The starting design is an 88-residue minibinder against a 3'-5' exoribonuclease Rv2179c-like domain-containing protein from Pseudomonadota.

Target sequence: MNDNLQPARPTMVDVMIDTETLGTTPGSAILSIGAVMFGPSGLGETFYAPVLLSSCIDVGLVIDPGTVSWWIKQSEEARTAAFRADAAPLRVVLQKFAYWFEMQGAKKPWCHGATFDVPLLDAAYRACRIAQPWEFWNVRDTRTLYDLAGLQVDRSAGTHHNALDDAIAQAKTAAQALRALTREEVCA

Starting design: SEEEEAEALADPDVTDREAVAGYVARLLDRGRVTPEELEVIQAAIDWLMASAAARADPGNRRLQRRVEELERELAALIAEYRERRRRQ

This is the structural model for those sequences.
């Protein structure tokens, strides 16, 4: 590694993560991962990858029948966007996401609900026997952030049902909250 | 290819929950699902739900008969689907 440049300050170590899944508990199949680097100054690089559902089944993840029943009732456009024929196997996606996470200098994964996206990814990484790229103590929750910043988040109903678009929307709100909380004046 | 898709959609053992779930997953992975394929998926989902209910209440003969009915219906739909694919 060539470090002859002046030390770069790590300005962006936070990653907003959103997933599409076929269930709500750890062990549920993953349909896609969306992520975006962010900080108080704005957004950075993005990641998006759809997952072959059959590859989730192959490693022991499960589908929730009620969730699939809901998808059956959605439009063909919505299903085609969620269930991608060009998706990659789960192991490949998890390896690519871990690599991207590390390449970006990421450290702190955020999700909307500490009990959902990250725990489901943790279970997926474990099922594939791949080390997740973050330390568990670095996981962050947007709900706690918004409470501290005094933001009332009115979800939600978003017109976005792509995991990346949802991660971007959350990242924008989180960046706003971080700016509000770090906007202390250092007065004379 | 059509040949790869035919192999990927080999008939599941309709009494095996993992096999049925895998079959549903392989149909959905194709991306664009026809109305016939949606009918097969719905029948598989009905069976998965009925199977879960029967396992949660062992010895309930009504639930077990429902599972058996849905197994027959699912098997018939899968066989018809396979036959139509074979003729194409």
């Amino acid at each position: 590694m060539n470090d002859n440049l002046q030390p770069a300050r790590p300005t962006m170590v936070d990653v907003m993560i959103d997933t599409e899944t076929l269930g709500t508990t750890p062990g549920s199949a993953i349909l896609s991962i969306g992520a975006v680097m962010f900080g108080p100054s704005g957004l950075g690089e993005t990641f998006y990858a759809p997952v072959l559902l059959s590859s989730c089944i192959d490693v022991g993840l499960v589908i929730d029948p009620g969730t699939v029943s809901w998808w059956i009732k959605q439009s063909e456009e919505a299903r085609t966007a969620a269930f991608r024929a060009d998706a990659a196997p789960l192991r490949v996606v998890l390896q690519k996401f871990a690599y991207w996470f590390e390449m970006q200098g990421a450290k702190k994964p955020w999700c909307h609900g500490a009990t959902f996206d990250v725990p489901l990814l943790d279970a997926a990484y474990r099922a594939c026997r791949i080390a997740q790229p973050w330390e568990f103590w670095n996981v962050r929750d947007t709900r706690t952030l918004y409470d501290l910043a005094g933001l009332q988040v009115d979800r939600s109903a978003g017109t976005h049902h792509n995991a990346l678009d949802d991660a971007i929307a959350q990242a924008k709100t989180a960046a706003q909250a971080l700016r509000a909380l770090t906007r202390e004046e250092v007065c004379a | 290819s059509e040949e790869e898709e035919a192999e990927a959609l080999a008939d599941p053992d309709v009494t095996d929950r993992e096999a049925v779930a895998g079959y549903v997953a392989r149909l959905l992975d194709r991306g664009r699902v026809t109305p016939e394929e949606l009918e097969v998926i719905q029948a598989a989902i009905d069976w998965l739900m009925a199977s879960a209910a029967a396992r949660a209440d062992p010895g309930n003969r009504r639930l077990q008969r429902r599972v058996e009915e849905l197994e027959r219906e699912l098997a018939a739909l899968i066989a018809e689907y396979r036959e139509r694919r074979r003729r194409q």

All structures and effects on binding described here are computed by a model, and none is measured.

The binder rests on the target through its second and third helices. On helix 2, Ala21 and Val24 meet target Ile63, while Ala25, Leu28 and Asp29 gather around target Leu53. In the following loop, the Gly31 backbone hydrogen-bonds to target Thr80, and Arg32 forms a salt bridge with target Glu76. Helix 3 lays Leu38, Ile41 and Gln42 against target Ile72, and Ile45 and Met49 against target Pro65.

Each variant is compared with the parent sequence, the best design up to that point. Residues belong to the binder unless marked as the target's.

## Variant 1: position 25

Serine in place of Ala25 adds a hydroxyl where helix 2 meets target Leu53 and Ser54. The variant is a far poorer predicted binder, and the model cannot place it reliably. The site probably suits a methyl group and offers a buried hydroxyl no partner.

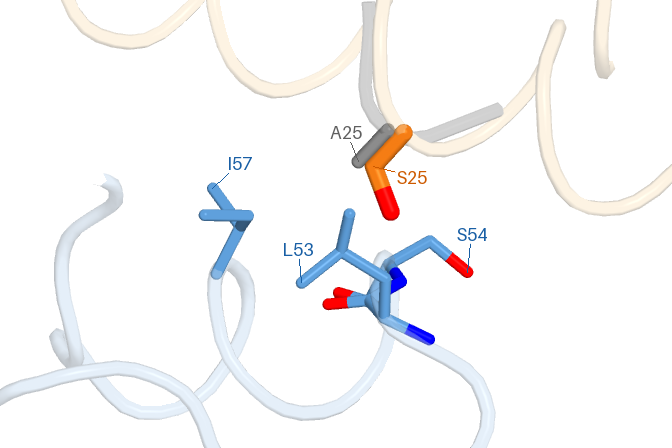
Serine (orange) in place of Ala25 (gray), overlaid on the parent pose, with target Leu53, Ser54 and Ile57 (blue). These views use one predicted model apiece and draw its polar contacts as dashes; the discussion ignores those that don't recur across predictions.

## Variant 2: position 21

Ala21, on helix 2, touches target Ile63. With tryptophan in its place, the design underperforms in silico. The ring keeps that contact and reaches target Pro65, but Arg32 loses its salt bridge to target Glu76. The added bulk may shift how the binder sits.

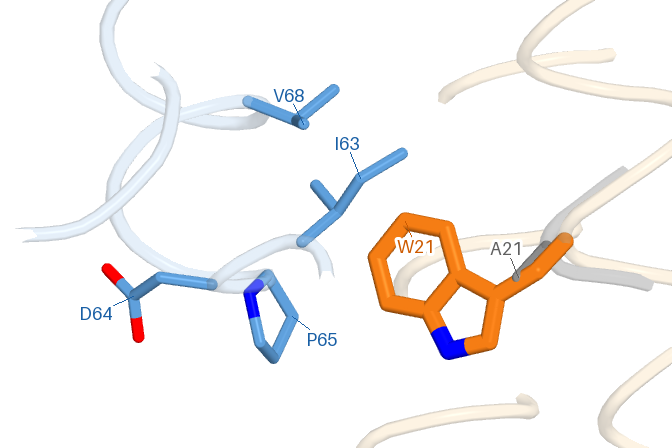
Tryptophan in place of Ala21, with target Ile63, Asp64, Pro65 and Val68.

## Variant 3: position 48

Methionine in place of Leu48 changes a helix 3 residue that only grazes target Pro65. This variant comes out ahead in the prediction and becomes the parent sequence. Met48 lies against target Ile63 and Pro65, and Arg26 gains a salt bridge to target Asp58. The flexible side chain may fit better in this setting, though the benefit could also be indirect.

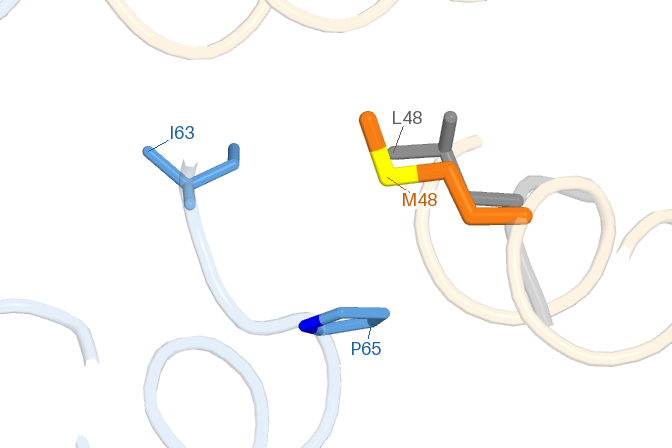
Methionine in place of Leu48, beside target Ile63 and Pro65.

## Variant 4: position 29

Asp29, on helix 2, contacts target Leu52 and Leu53, and hydrogen-bonds to the backbone of target Leu53 and Ser54 and to that serine's side chain. Asparagine in its place gives a much poorer predicted binder with no dependable pose. The amide has a similar shape but lacks the charge and turns one acceptor into a donor, which probably upsets these bonds.

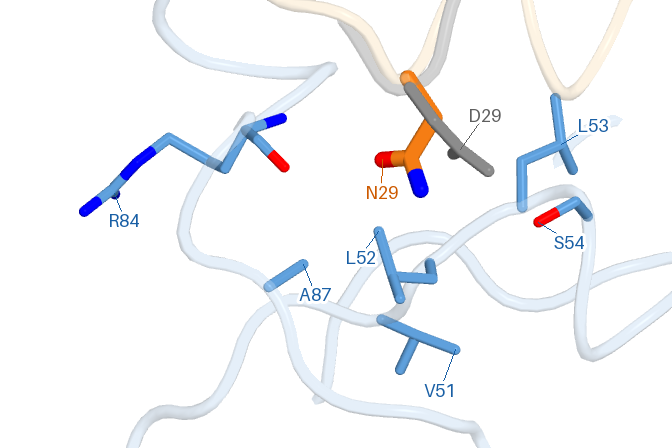
Asparagine in place of Asp29, overlaid on the parent pose, with target Leu52, Leu53, Ser54 and Arg84.

## Variant 5: position 29

Alanine in place of Asp29 removes the carboxylate that bonds to target Leu53 and Ser54. The design falls far behind in the prediction, and its placement is uncertain. A methyl group cannot form hydrogen bonds, which likely explains the loss.

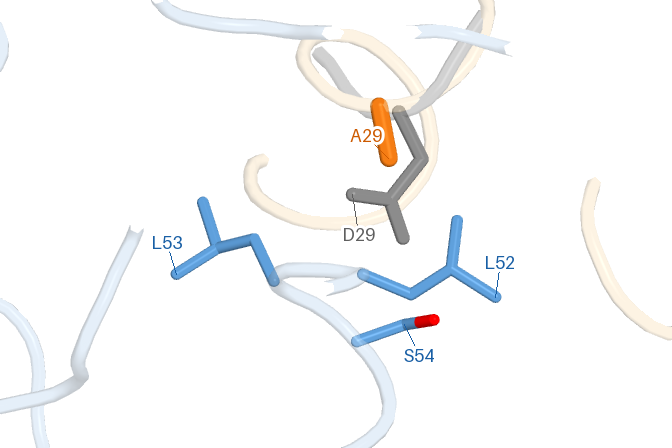
Alanine in place of Asp29, overlaid on the parent pose, with target Leu52, Leu53 and Ser54.

## Variant 6: position 45

Glutamine in place of Ile45 puts a polar group where helix 3 covers target Pro65 and Val68. It underperforms heavily in silico. Gln45 trades those contacts for a hydrogen bond to the backbone of target Ile63. A long polar side chain seems ill suited to this nonpolar patch, even when it finds a partner.

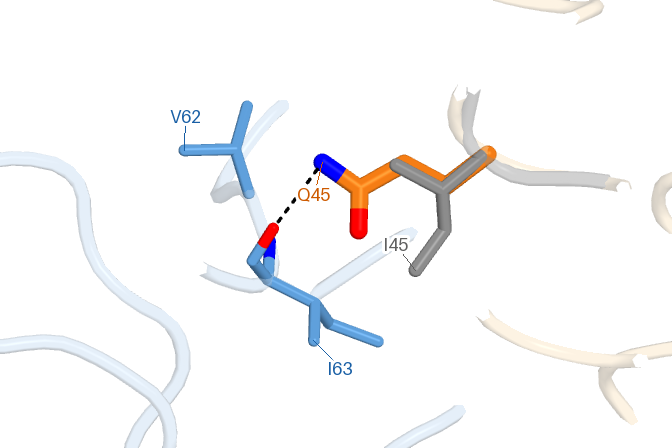
Glutamine in place of Ile45, with the parent binder overlaid on the new pose, near target Val62 and Ile63.

## Variant 7: position 22

Gly22, on helix 2, lightly brushes target Ile57. Valine in its place makes a far poorer predicted binder. Val22 now sits against that isoleucine, but the salt bridge between Arg26 and target Asp58 disappears. A branched side chain may crowd this close approach.

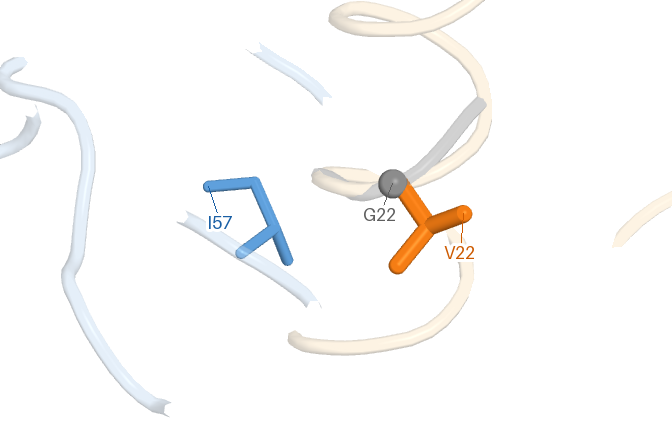
Valine in place of Gly22, next to target Ile57.

## Variant 8: position 29

Serine in place of Asp29 offers a hydroxyl where the carboxylate bonds to target Leu53 and Ser54. The variant comes out far behind in the prediction, without a well-defined binding mode. Serine is short and neutral, and presumably cannot reproduce the aspartate's bonds.

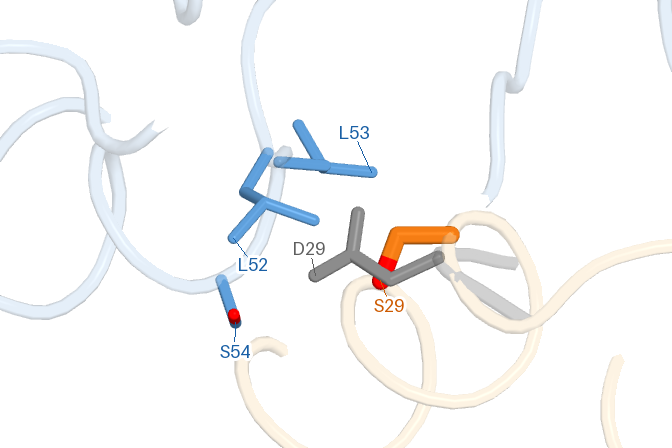
Serine in place of Asp29, overlaid on the parent pose, with target Leu52, Leu53 and Ser54.

## Variant 9: position 28

Lysine in place of Leu28 brings a charge to the helix 2 position that nestles against target Leu53 and Phe83. In silico it underperforms severely, and the model finds no convincing arrangement. The likely cause is the cost of burying a charged amine among hydrophobic side chains.

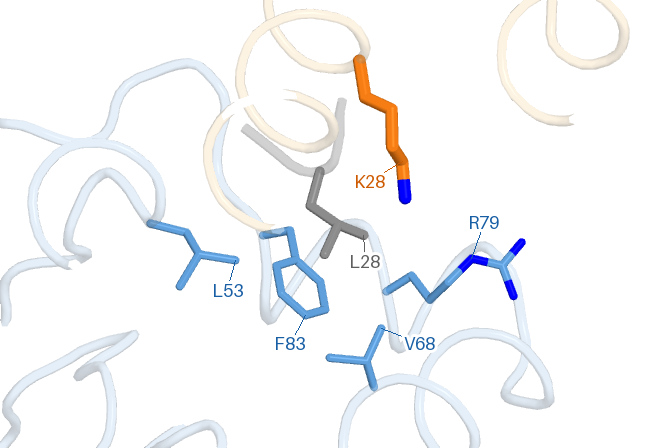
Lysine in place of Leu28, overlaid on the parent pose, with target Leu53, Val68, Arg79 and Phe83.

## Variant 10: position 49

Met49, on helix 3, leans on target Pro65. With tyrosine in its place, the design comes out about level in the prediction, and methionine stays. Tyr49 keeps the proline contact and adds a hydrogen bond to the backbone of target Gly66. That bond may do little more than replace one to water.

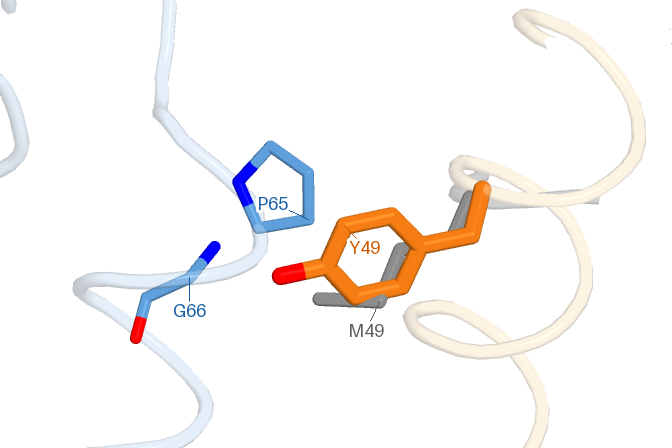
Tyrosine in place of Met49, with target Pro65 and Gly66.

## Variant 11: position 33

Leucine in place of Val33 lengthens a loop residue in marginal contact with target Arg79. The result is a better predicted binder, and the mutation is carried forward. Leu33 itself remains peripheral, but Leu28 gains contact with target Val68, and Arg32 settles against target Glu76. The effect appears indirect, perhaps through an adjustment of the loop.

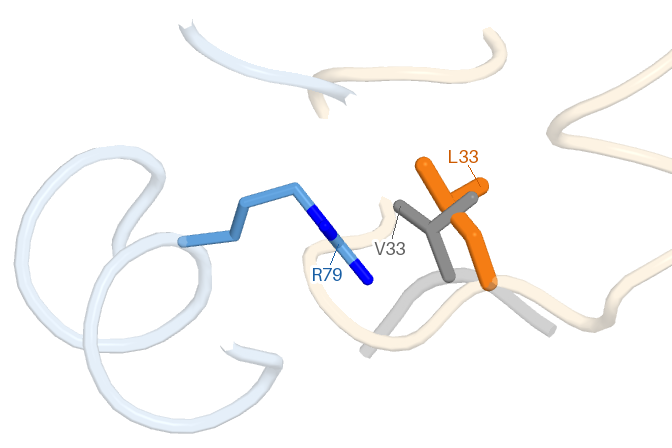
Leucine in place of Val33, near target Arg79.

## Variant 12: position 21

Leucine in place of Ala21 enlarges a residue that now touches target Ile57 and Ile63. The variant comes out behind in the prediction. Leu21 retains only the latter contact, while Val24 loses target Ile63 and Met48 loses target Ile63 and Pro65. As with tryptophan, extra volume here seems to disturb contacts elsewhere.

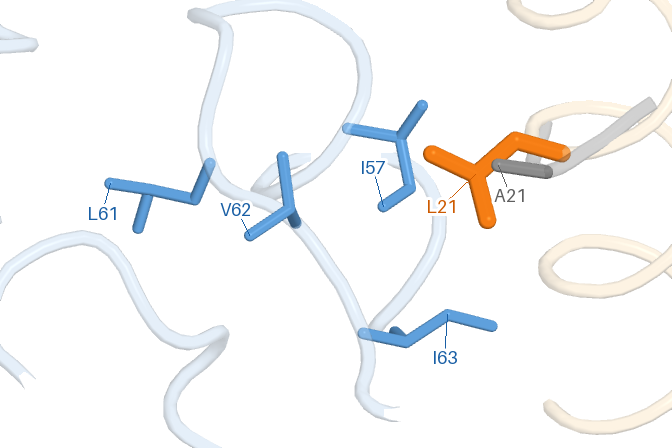
Leucine in place of Ala21, with target Ile57, Leu61, Val62 and Ile63.

## Variant 13: position 48

Isoleucine in place of Met48 shortens the side chain that spans target Ile63 and Pro65. Predicted binding is essentially unchanged, so the parent sequence stands. Ile48 only skims the proline, suggesting that the methionine's contacts are dispensable in this background.

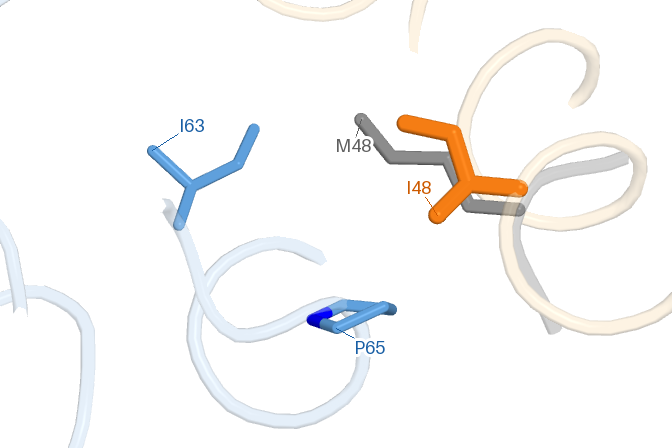
Isoleucine in place of Met48, beside target Ile63 and Pro65.

## Variant 14: position 29

Serine in place of Asp29, now alongside Leu33, again removes the carboxylate bonded to target Leu53 and Ser54. It underperforms by a wide margin in silico. Ser29 makes only faint contacts, including with target Leu52, Leu53 and Phe83, and Leu28 parts from target Val68. The altered loop apparently cannot compensate for the missing hydrogen bonds.

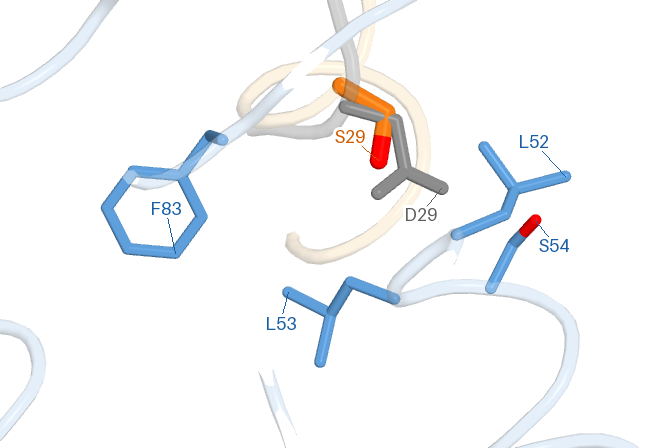
Serine in place of Asp29, with target Leu52, Leu53, Ser54 and Phe83.

## Variant 15: position 45

Alanine in place of Ile45 trims a side chain that now touches target Pro65, Val68 and Ser69. The variant outperforms the parent sequence in silico and replaces it. Ala45 keeps only the proline contact, but Val24 reaches target Val68 and Gln42 hydrogen-bonds to target Ser69. Unlike glutamine, a small nonpolar residue may let both helices settle closer.

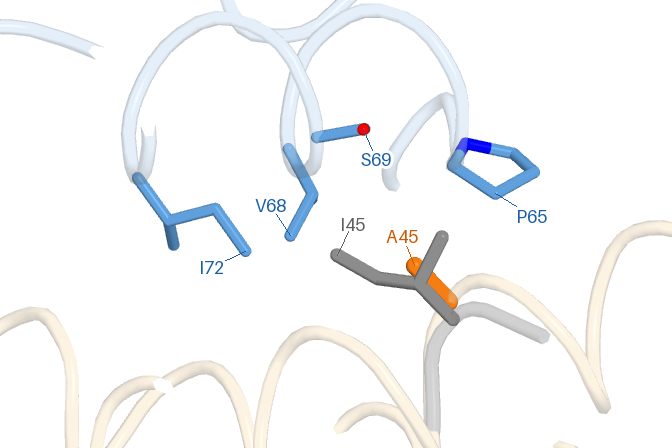
Alanine in place of Ile45, with target Pro65, Val68, Ser69 and Ile72.

## Variant 16: position 24

Val24, on helix 2, rests against target Ile63 and Val68. Isoleucine in its place gives a comparable predicted binder and is not retained. It touches the same residues, so one extra carbon seems to fit without adding much.

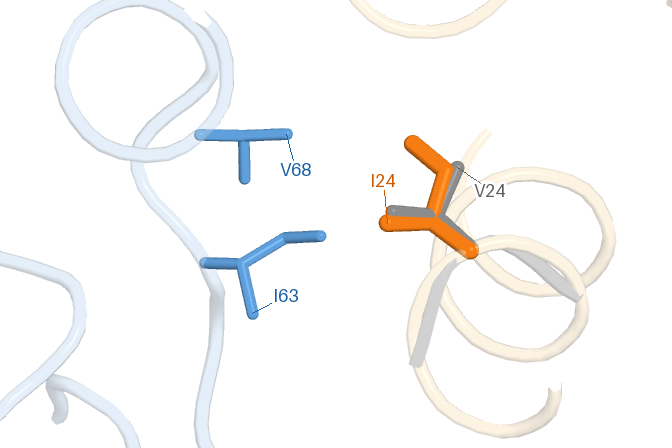
Isoleucine in place of Val24, with target Ile63 and Val68.

## Variant 17: position 24

Phenylalanine in place of Val24 presents an aromatic ring to the valine's partners, target Ile63 and Val68. The prediction puts it far behind. Phe24 touches both, but Ala21 and Met48 lose target Ile63, and Leu28 loses target Val68. The ring probably wedges the surfaces apart.

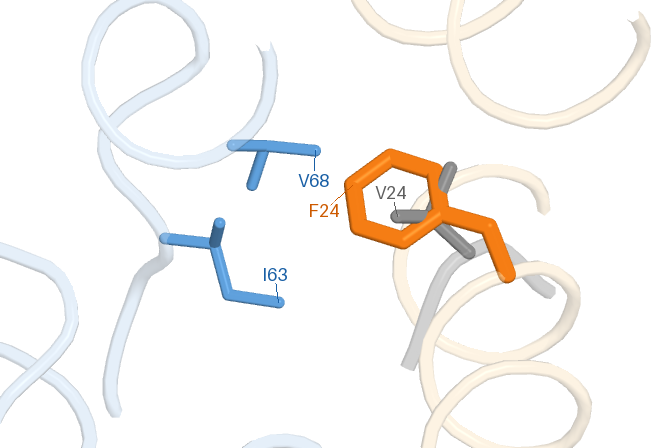
Phenylalanine in place of Val24, with target Ile63 and Val68.

## Variant 18: position 48

Leucine in place of Met48 restores the starting residue where methionine contacts target Ile63 and Pro65. The two perform about equally in silico, and methionine remains. Leu48 touches only the proline. The earlier advantage of methionine thus seems to depend on the surrounding sequence, which now includes Leu33 and Ala45.

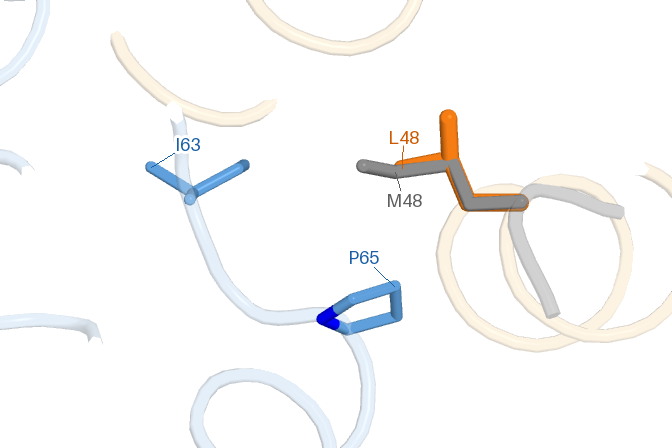
Leucine in place of Met48, beside target Ile63 and Pro65.

## Final design

The best design carries leucine in place of Val33, alanine in place of Ile45 and methionine in place of Leu48. It is a far better predicted binder than the starting design, and its interface is modelled with confidence.

Final sequence: SEEEEAEALADPDVTDREAVAGYVARLLDRGRLTPEELEVIQAAADWMMASAAARADPGNRRLQRRVEELERELAALIAEYRERRRRQ

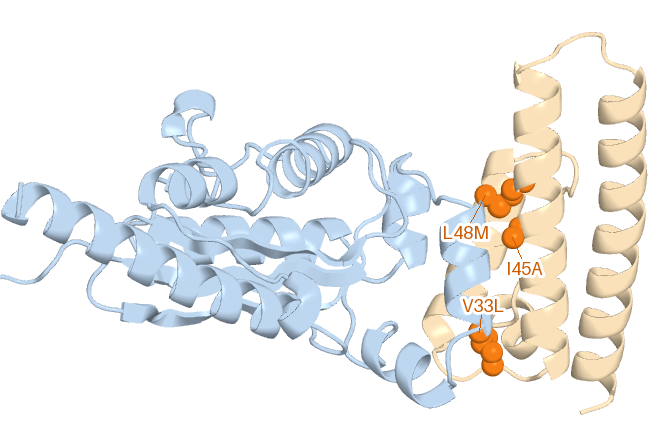
The final complex, with the target pale blue, the binder pale orange, and Leu33, Ala45 and Met48 as orange spheres.

## What the target wants from a binder

The predictions favor an anchor on helix 2 around target Leu53 and Ser54. It consists of a small alanine at 25, a hydrophobic leucine at 28 and a hydrogen-bonding aspartate at 29, for which asparagine, alanine and serine are all poor substitutes. Near target Ile57 and Ile63, they favor compact residues: alanine at 21, glycine at 22, and valine or isoleucine at 24.

On helix 3, alanine is preferred at 45, facing target Pro65. Position 48 accepts methionine, isoleucine or leucine in the later backgrounds, and 49 accepts methionine or tyrosine. Leucine at 33 appears to help indirectly. Arg32, Leu38, Ile41 and Gln42 complete the interface, but their preferences are untested.

The mutations to avoid are bulky residues at 21, 22 and 24, and polar or charged ones at 25, 28 and 45. On this surface, the predictions favor side chains that leave their neighbors room to reach the target.